# Side-chain swaps in a minibinder against an actinomycete GP-PDE protein

The target is a GP-PDE domain-containing protein from Actinomycetes. Its binding site is formed mostly by loops, with a few residues from helices and strands.

Target sequence: MLVFGHRGACGYLPENTIESMELAFEQGADAVEFDVVFTKDGHAIIRHDLDLASTTDINDHSFLSTKIDQLTKDDVSRLRAKERYPDGRVDSASQDGKYFVPSLRQLLGHQQFNGKHLIIEIKHGAHFEALGIDPIQEVKTLLDQSDWSSRDMKISLESFEFEFLKRAKVEIGPEINYVFLSARDTLPEGITELTDELLVEIADNFDAVSVAMSMVLTGDLVARAKKMGLDIYAFTARLETAEGNVEKWFERLVSTGVDGIFADQPDLLIKTVADLT

The binder is a helical miniprotein of 93 residues.

Starting sequence: HRSASPETIERQVAKADGLSDEQKILALAQILQVAINQSPHEPAPKEIVKNAFREVLKKISPEDLENARSELAEEADEGFASARRLLEILNAH

Co-folded model of the target and the binder:
């Protein structure tokens, strides 16, 4: 079973920072995942939210907006990362202000990621397209410039937006992996689980499906996905979602039989995987 | 392994007052999760957070309310008991 560092090792260091991703790899994660959003001048920035206030020091500045689509790359370069959950992740919050907000260019050019697997989530692709930004072309250009293949890197691209990801596969090409993201609140109206018809459609277009953990804790989704030759992942293993014994909770997550799990504490999940094998 | 006292939870809630209404709801969800994890058998820490959440609901804009509902639903689907509990309060509002 693969373990992916969710936004790096965001249980320990502020999310979506190079330092958090380095820590995840030091812990033995098989890949790191991170999120991409775009500035108004079209630059790819490593953040989860359109609003930067929850994970940066933007409120300590005099900008007229906290929304990334109202800021330039230069504006964002002045920001420092902060912990999203300072009350529960006290050790990570103690690092507030120490780390920059990375660009995708900086992340792809980071030589310490040679030979590593990066999982890139494009957030709100259609939203940025409606603003006249071309996320797919920007990501394609940055991948082409990174020499990722000659550096023995592996790239996966993921999105919750089916048609957006399908266009990304056409434009970027088959040399990277494509992962369709799904959660109950992103399913079509009136649908409460991934149907076989939806799974066939995902398998026909993409290499994997990644689902919210609650979708695999019960039922047969993992078995149905595997029957179709579709890799299936789950997000997110977190210390905070345990009820009672944390070790038993992580054992239950591993026992779902998914091919990989995104974790906020990669080291704890890696230990659980090792203990069960 | 730590236990969250009512006094500690009150300080955390007070720190969230500088946030927008939408961001405050997300912060309150996290504070409630800390109370659930660290003081599972104590009602007071959890009720402090729930009451602060109810006060935000009295003044939050319809747009910010729907954004918060979407975020809580996503977190509940990811297994956060705090988000599920706050979403129940929100849906009864």
């Amino acid at each position: 079973m693969l373990v992916f560092g969710h936004r790096g090792a965001c249980g320990y260091l502020p999310e979506n920072t190079i330092e958090s991703m380095e820590l995840a790899f030091e812990q033995g994660a098989d890949a790191v995942e991170f999120d991409v959003v775009f500035t108004k001048d079209g630059h790819a920035i490593i953040r989860h939210d359109l609003d930067l206030a929850s994970t940066t020091d933007i409120n300590d500045h005099s900008f007229l907006s906290t929304k990334i689509d109202q800021l330039t790359k230069d504006d964002v370069s002045r920001l420092r990362a902060k912990e999203r959950y300072p009350d529960g992740r006290v050790d990570s919050a103690s690092q507030d202000g120490k780390y920059f907000v990375p660009s995708l260019r900086q992340l792809l050019g980071h030589q310490q990621f040679n030979g590593k697997h990066l999982i890139i989530e494009i957030k709100h692709g259609a939203h940025f397209e409606a603003l006249g930004i071309d996320p797919i072309q920007e990501v394609k250009t940055l991948l082409d410039q990174s020499d990722w293949s000659s550096r023995d890197m592996k790239i996966s691209l993921e999105s919750f937006e089916f048609e957006f990801l399908k266009r990304a596969k056409v434009e970027i090409g088959p040399e990277i992996n494509y992962v369709f993201l799904s959660a109950r609140d992103t399913l079509p109206e009136g649908i409460t689980e991934l149907t076989d018809e939806l799974l066939v459609e995902i398998a026909d277009n993409f290499d994997a499906v990644s689902v919210a953990m609650s979708m695999v804790l019960t039922g047969d989704l993992v078995a149905r996905a595997k029957k179709m030759g579709l890799d299936i992942y789950a997000f997110t293993a977190r210390l905070e979602t345990a009820e009672g014994n944390v070790e038993k909770w992580f054992e239950r997550l591993v026992s779902t039989g998914v091919d990989g799990i995104f974790a906020d504490q990669p080291d704890l999940l890696i230990k659980t995987v090792a203990d069960l094998t | 392994h730590r236990s969250a006292s009512p006094e500690t939870i009150e300080r955390q809630v007070a720190k969230a007052d500088g946030l927008s209404d939408e961001q405050k709801i997300l912060a309150l969800a996290q504070i409630l999760q800390v109370a659930i994890n660290q003081s599972p058998h104590e009602p007071a820490p959890k009720e402090i957070v729930k009451n602060a959440f109810r006060e935000v609901l009295k003044k939050i804009s319809p747009e910010d309310l729907e954004n918060a509902r979407s975020e809580l639903a996503e977190e509940a689907d990811e297994g956060f008991a705090s988000a599920r509990r706050l979403l129940e309060i929100l849906n009864a509002h």

All structures and binding effects described here are computed, and none has been measured. Each candidate makes one swap in the binder and is compared with the working design, the best up to that point.

## Helix 4 and the target's D185

The first candidate is D77R. Binder D77 rests against target R184 and forms backbone-mediated hydrogen bonds with it and with S214, while lying near the like-charged target D185. Predicted affinity rises sharply, and the swap enters the working design. R77 lies against target A183 and D185 and forms a salt bridge with the latter. Binder E74 also gains a hydrogen bond to target H48, and binder E78 gains bonds to target T236 and R238. Replacing repulsion with attraction probably helps seat the whole helix.

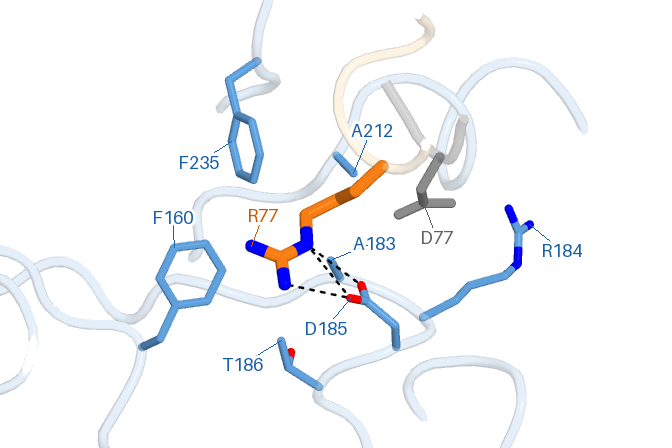
D77R, with the old side chain in gray, the new one in orange and target residues, including A183, R184 and D185, in blue. Throughout, dashed lines are the polar contacts of just the one model drawn; some don't hold up in repeat predictions, and the text doesn't count them.

## Contacts around the target's Y85, D87 and N59

Q12Y replaces a helix 1 glutamine that touches target D87 and hydrogen-bonds to it. The candidate is far inferior by the score. It has no reliable modelled pose, so its contacts are unknown, though the ring may be too bulky here.

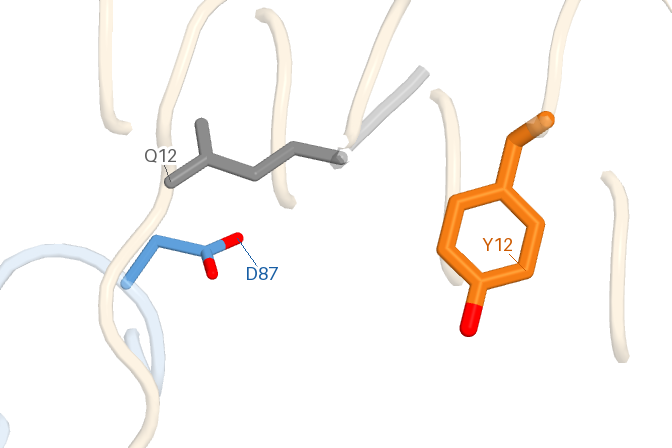
Q12Y, overlaid on the earlier pose, beside target D87.

In helix 4, E75W changes a residue that only grazes target Y85. Predicted affinity falls steeply. The tryptophan does settle against Y85, so the contacts leave the loss unexplained.

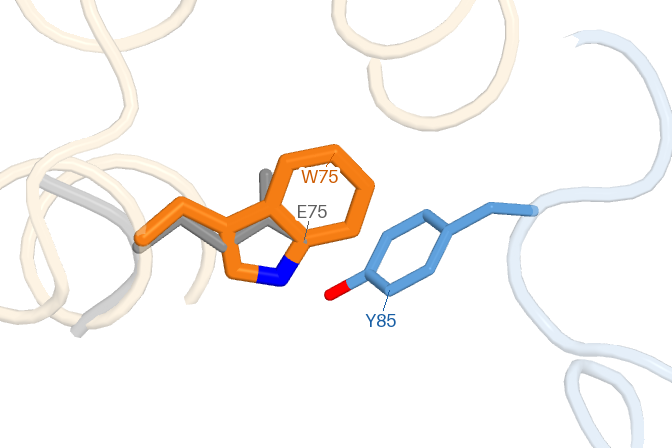
E75W next to target Y85.

V34A shortens a helix 2 side chain that rests on target D87. This candidate is expected to be a weaker binder. Alanine still touches D87, and binder Q38 gains a hydrogen bond to that residue's backbone, but a lone methyl group may fill the space less well.

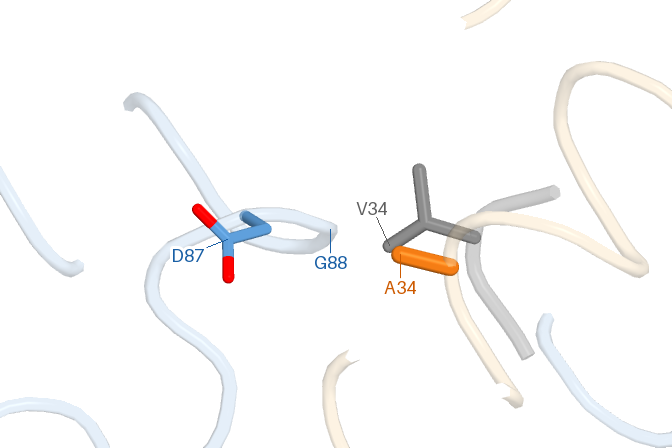
V34A with target D87 and G88.

Also in helix 2, Q23L replaces a glutamine in marginal contact with target D51, A53, N59 and T66. Predicted affinity falls. Leucine makes no lasting contact, although binder Q30 now touches target D87 and binder N37 touches target E240. A hydrophobic side chain probably has little to offer the largely polar patch around target D51.

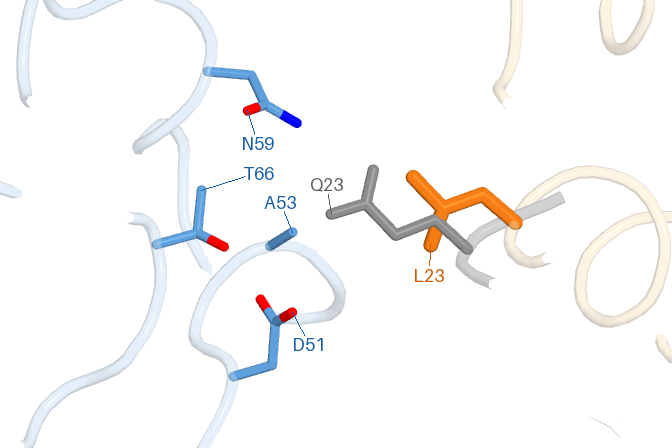
Q23L with target D51, A53, N59 and T66.

Q12M changes the helix 1 glutamine that hydrogen-bonds to target D87. The result is expected to be a much weaker binder. Methionine stays against D87 but cannot donate the bond, and binder F80 loses contact with target T241. Taken with Q12Y, this suggests that the glutamine amide suits the position better than hydrophobic bulk.

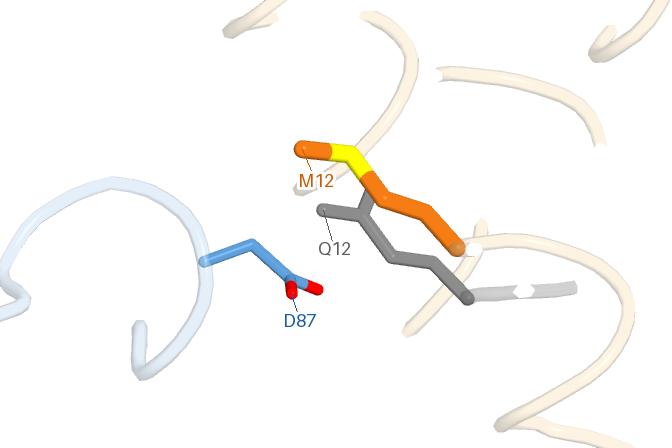
Q12M beside target D87.

L19Q alters a binder loop residue that just brushes target N59. By the score, it is far inferior. No dependable pose emerges, and so slight an original contact does not explain why. The leucine may instead support the binder's own fold.

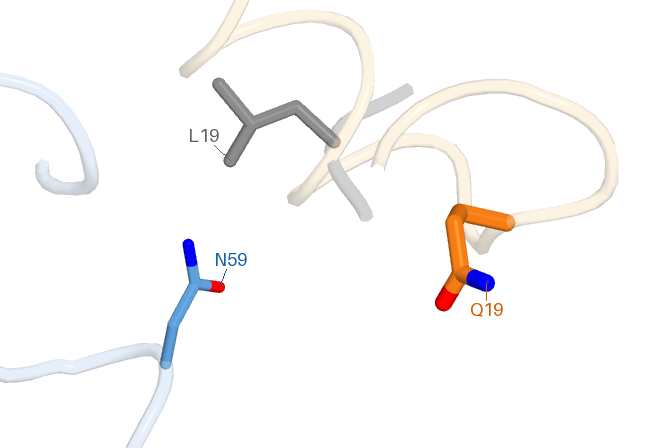
L19Q, overlaid on the earlier pose, near target N59.

V34H puts an imidazole ring in place of the valine lying against target D87. The candidate is superior by the score and becomes the working design, retaining D77R. Histidine keeps the D87 contact, binder R2 gains packing and a salt bridge with the same aspartate, and binder Q23 gains a hydrogen bond to target N59. Given the result with alanine, a larger, polar side chain may fit better here, though the benefit could be indirect.

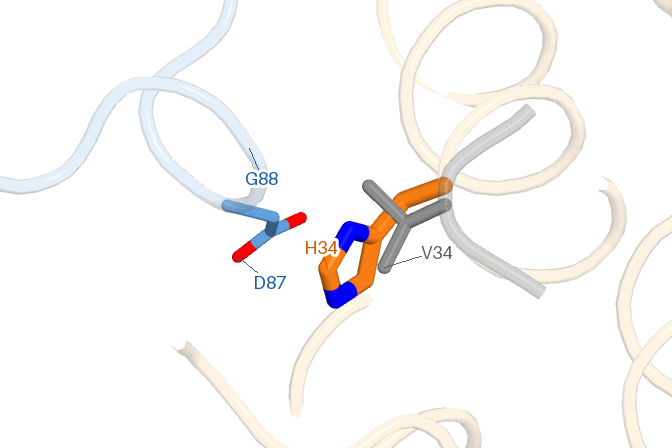
V34H with target D87 and G88.

## The target's R238 to T241 loop

Q33A trims a helix 2 glutamine that hydrogen-bonds to the backbone of target E240. Predicted affinity falls by a wide margin, and the binder can no longer be placed with confidence. Alanine's side chain cannot make this bond, which may be an important anchor.

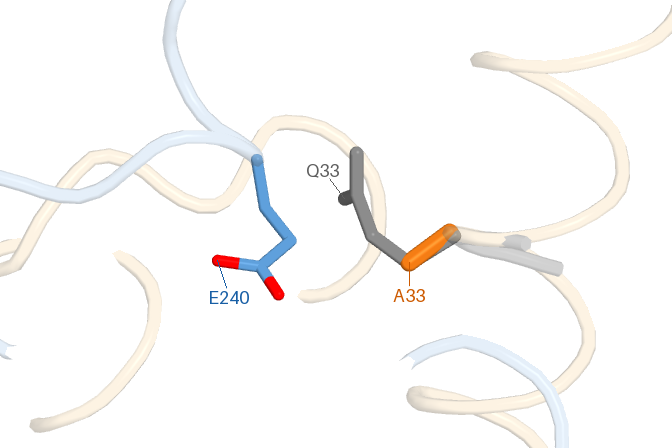
Q33A near target E240.

F80Y adds a hydroxyl to a binder loop phenylalanine nestled against target Y85, R238 and T241. A much weaker binder is expected. Tyrosine hydrogen-bonds to Y85 and R238 and still lies against R238 and T241, but no longer packs against Y85. The new bonds may not repay the lost packing and the cost of stripping water from the hydroxyl.

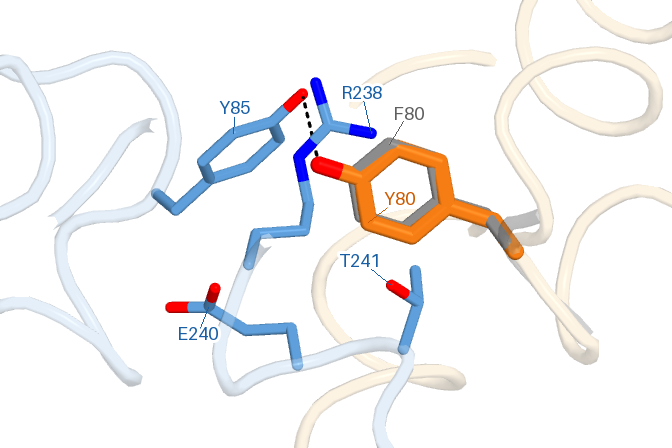
F80Y among target Y85, R238, E240 and T241.

## The charged face of helix 4

R77H replaces the arginine that, in the working design, contacts target F160 and A183 and pairs with D185. This candidate is far inferior by the score and yields no trustworthy pose. Histidine is shorter and mostly neutral, so it probably cannot sustain the salt bridge.

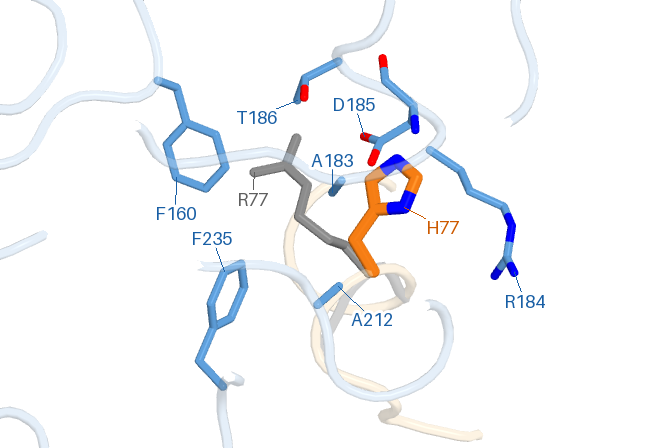
R77H, overlaid on the earlier pose, with target residues including F160, A183 and D185.

One helical turn away, E74H removes a glutamate that hydrogen-bonds to target H48 and forms a salt bridge with target K123. Predicted affinity falls sharply. H74 only skims target D185, while binder R2 loses its packing against target D87 and binder E22 parts from target K67 and D51. The glutamate's polar contacts seem to help hold the whole binder in position.

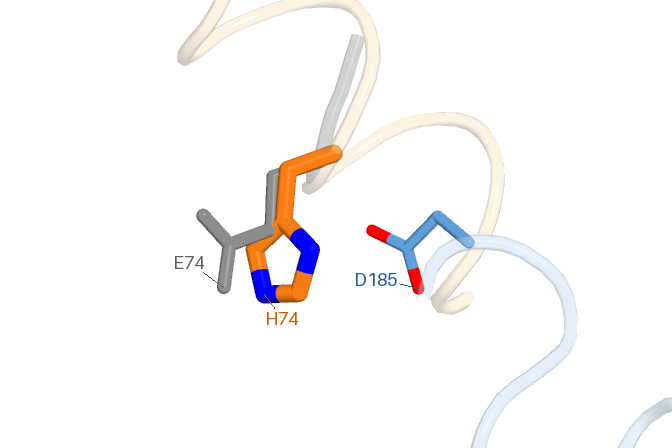
E74H near target D185, with the earlier binder overlaid on the new pose.

## The polar face of helix 2

N37E changes an asparagine in faint contact with target E240. The candidate is expected to be a far weaker binder. E37 presses against E240, while binder Q12 loses its packing with target D87 and binder Q23 its hydrogen bond to target D51. Bringing two acids together is a plausible cause.

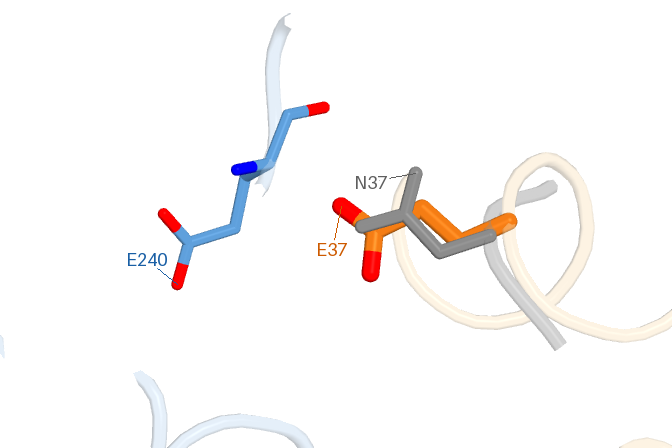
N37E beside target E240.

Q23K replaces a glutamine that now hydrogen-bonds to target D51, N59 and T66 and rests against D51 and A53. There is a large fall in predicted affinity, and the pose is uncertain. Although lysine could in principle pair with D51, this result and Q23L suggest that the patch prefers an amide, which both donates and accepts hydrogen bonds.

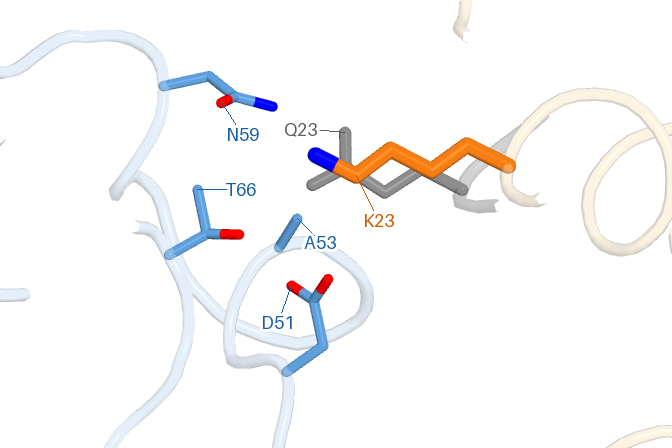
Q23K with target D51, A53, N59 and T66.

## Arginines facing the target's D87 and D185

Near the binder's N-terminus, R2G removes a loop side chain that lies against target D87 and forms a salt bridge with it. The candidate is inferior by the score. Glycine has no persistent target contact, and new packing between binder N37 and target E240 apparently does not make up for the lost charge pair.

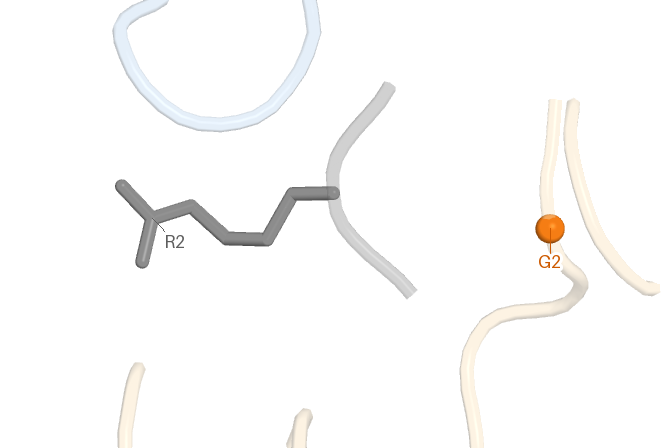
R2G, with the earlier binder overlaid on the new pose and no target residue near enough to draw.

R77E reverses the charge of the helix 4 arginine that touches target F160 and A183 and pairs with D185. Predicted affinity falls greatly. The glutamate contacts target A183, R184 and A212, forms a salt bridge with R184, and hydrogen-bonds to S214 and the R184 backbone. Binder R2 shifts its packing from target D87 to V90, and binder Q23 loses its bonds to target N59 and T66. Like the original aspartate, an acid here finds partners but cannot pair with D185, and it may seat the binder less favorably.

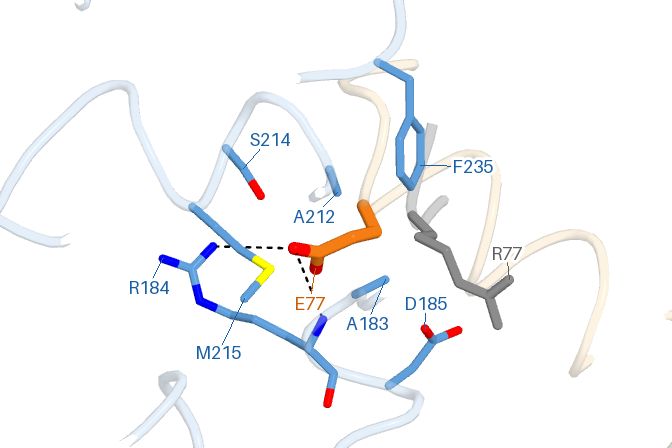
R77E with target residues including R184, D185, A212 and S214.

## The interface as a whole

The best design carries D77R and V34H. It is expected to be a much stronger binder than the starting design, and its interface is predicted with confidence.

Final sequence: HRSASPETIERQVAKADGLSDEQKILALAQILQHAINQSPHEPAPKEIVKNAFREVLKKISPEDLENARSELAEEAREGFASARRLLEILNAH

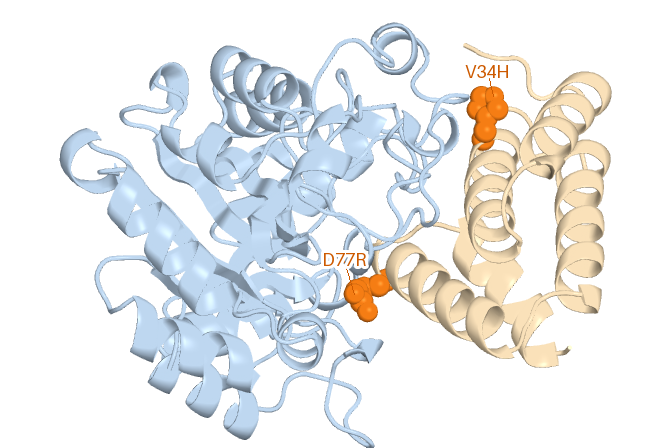
The final complex, with the target in pale blue, the binder in pale orange and the side chains changed by D77R and V34H as orange spheres.

The predictions favor charge pairing along binder helix 4: arginine at 77 for target D185, and glutamate at 74 for target H48 and K123. Binder E78 also pairs with target R238, although no swap tests it. Around target D87, they favor a binder with arginine at 2, glutamine at 12 and histidine at 34. Binder glutamines at 23 and 33 suit the target's D51 patch and E240 backbone respectively, and phenylalanine at 80 suits the surface formed by target Y85, R238 and T241.

On the binder, the predictions argue against acids at 37 and 77, histidine at 74 or 77, alanine at 33 or 34, hydrophobic replacements at 12 and 23, lysine at 23 and a hydroxyl at 80. They also favor keeping binder L19 and E75, despite their marginal contacts. Several inferior candidates gain contacts, so each new interaction should be weighed against what the swap gives up across the interface.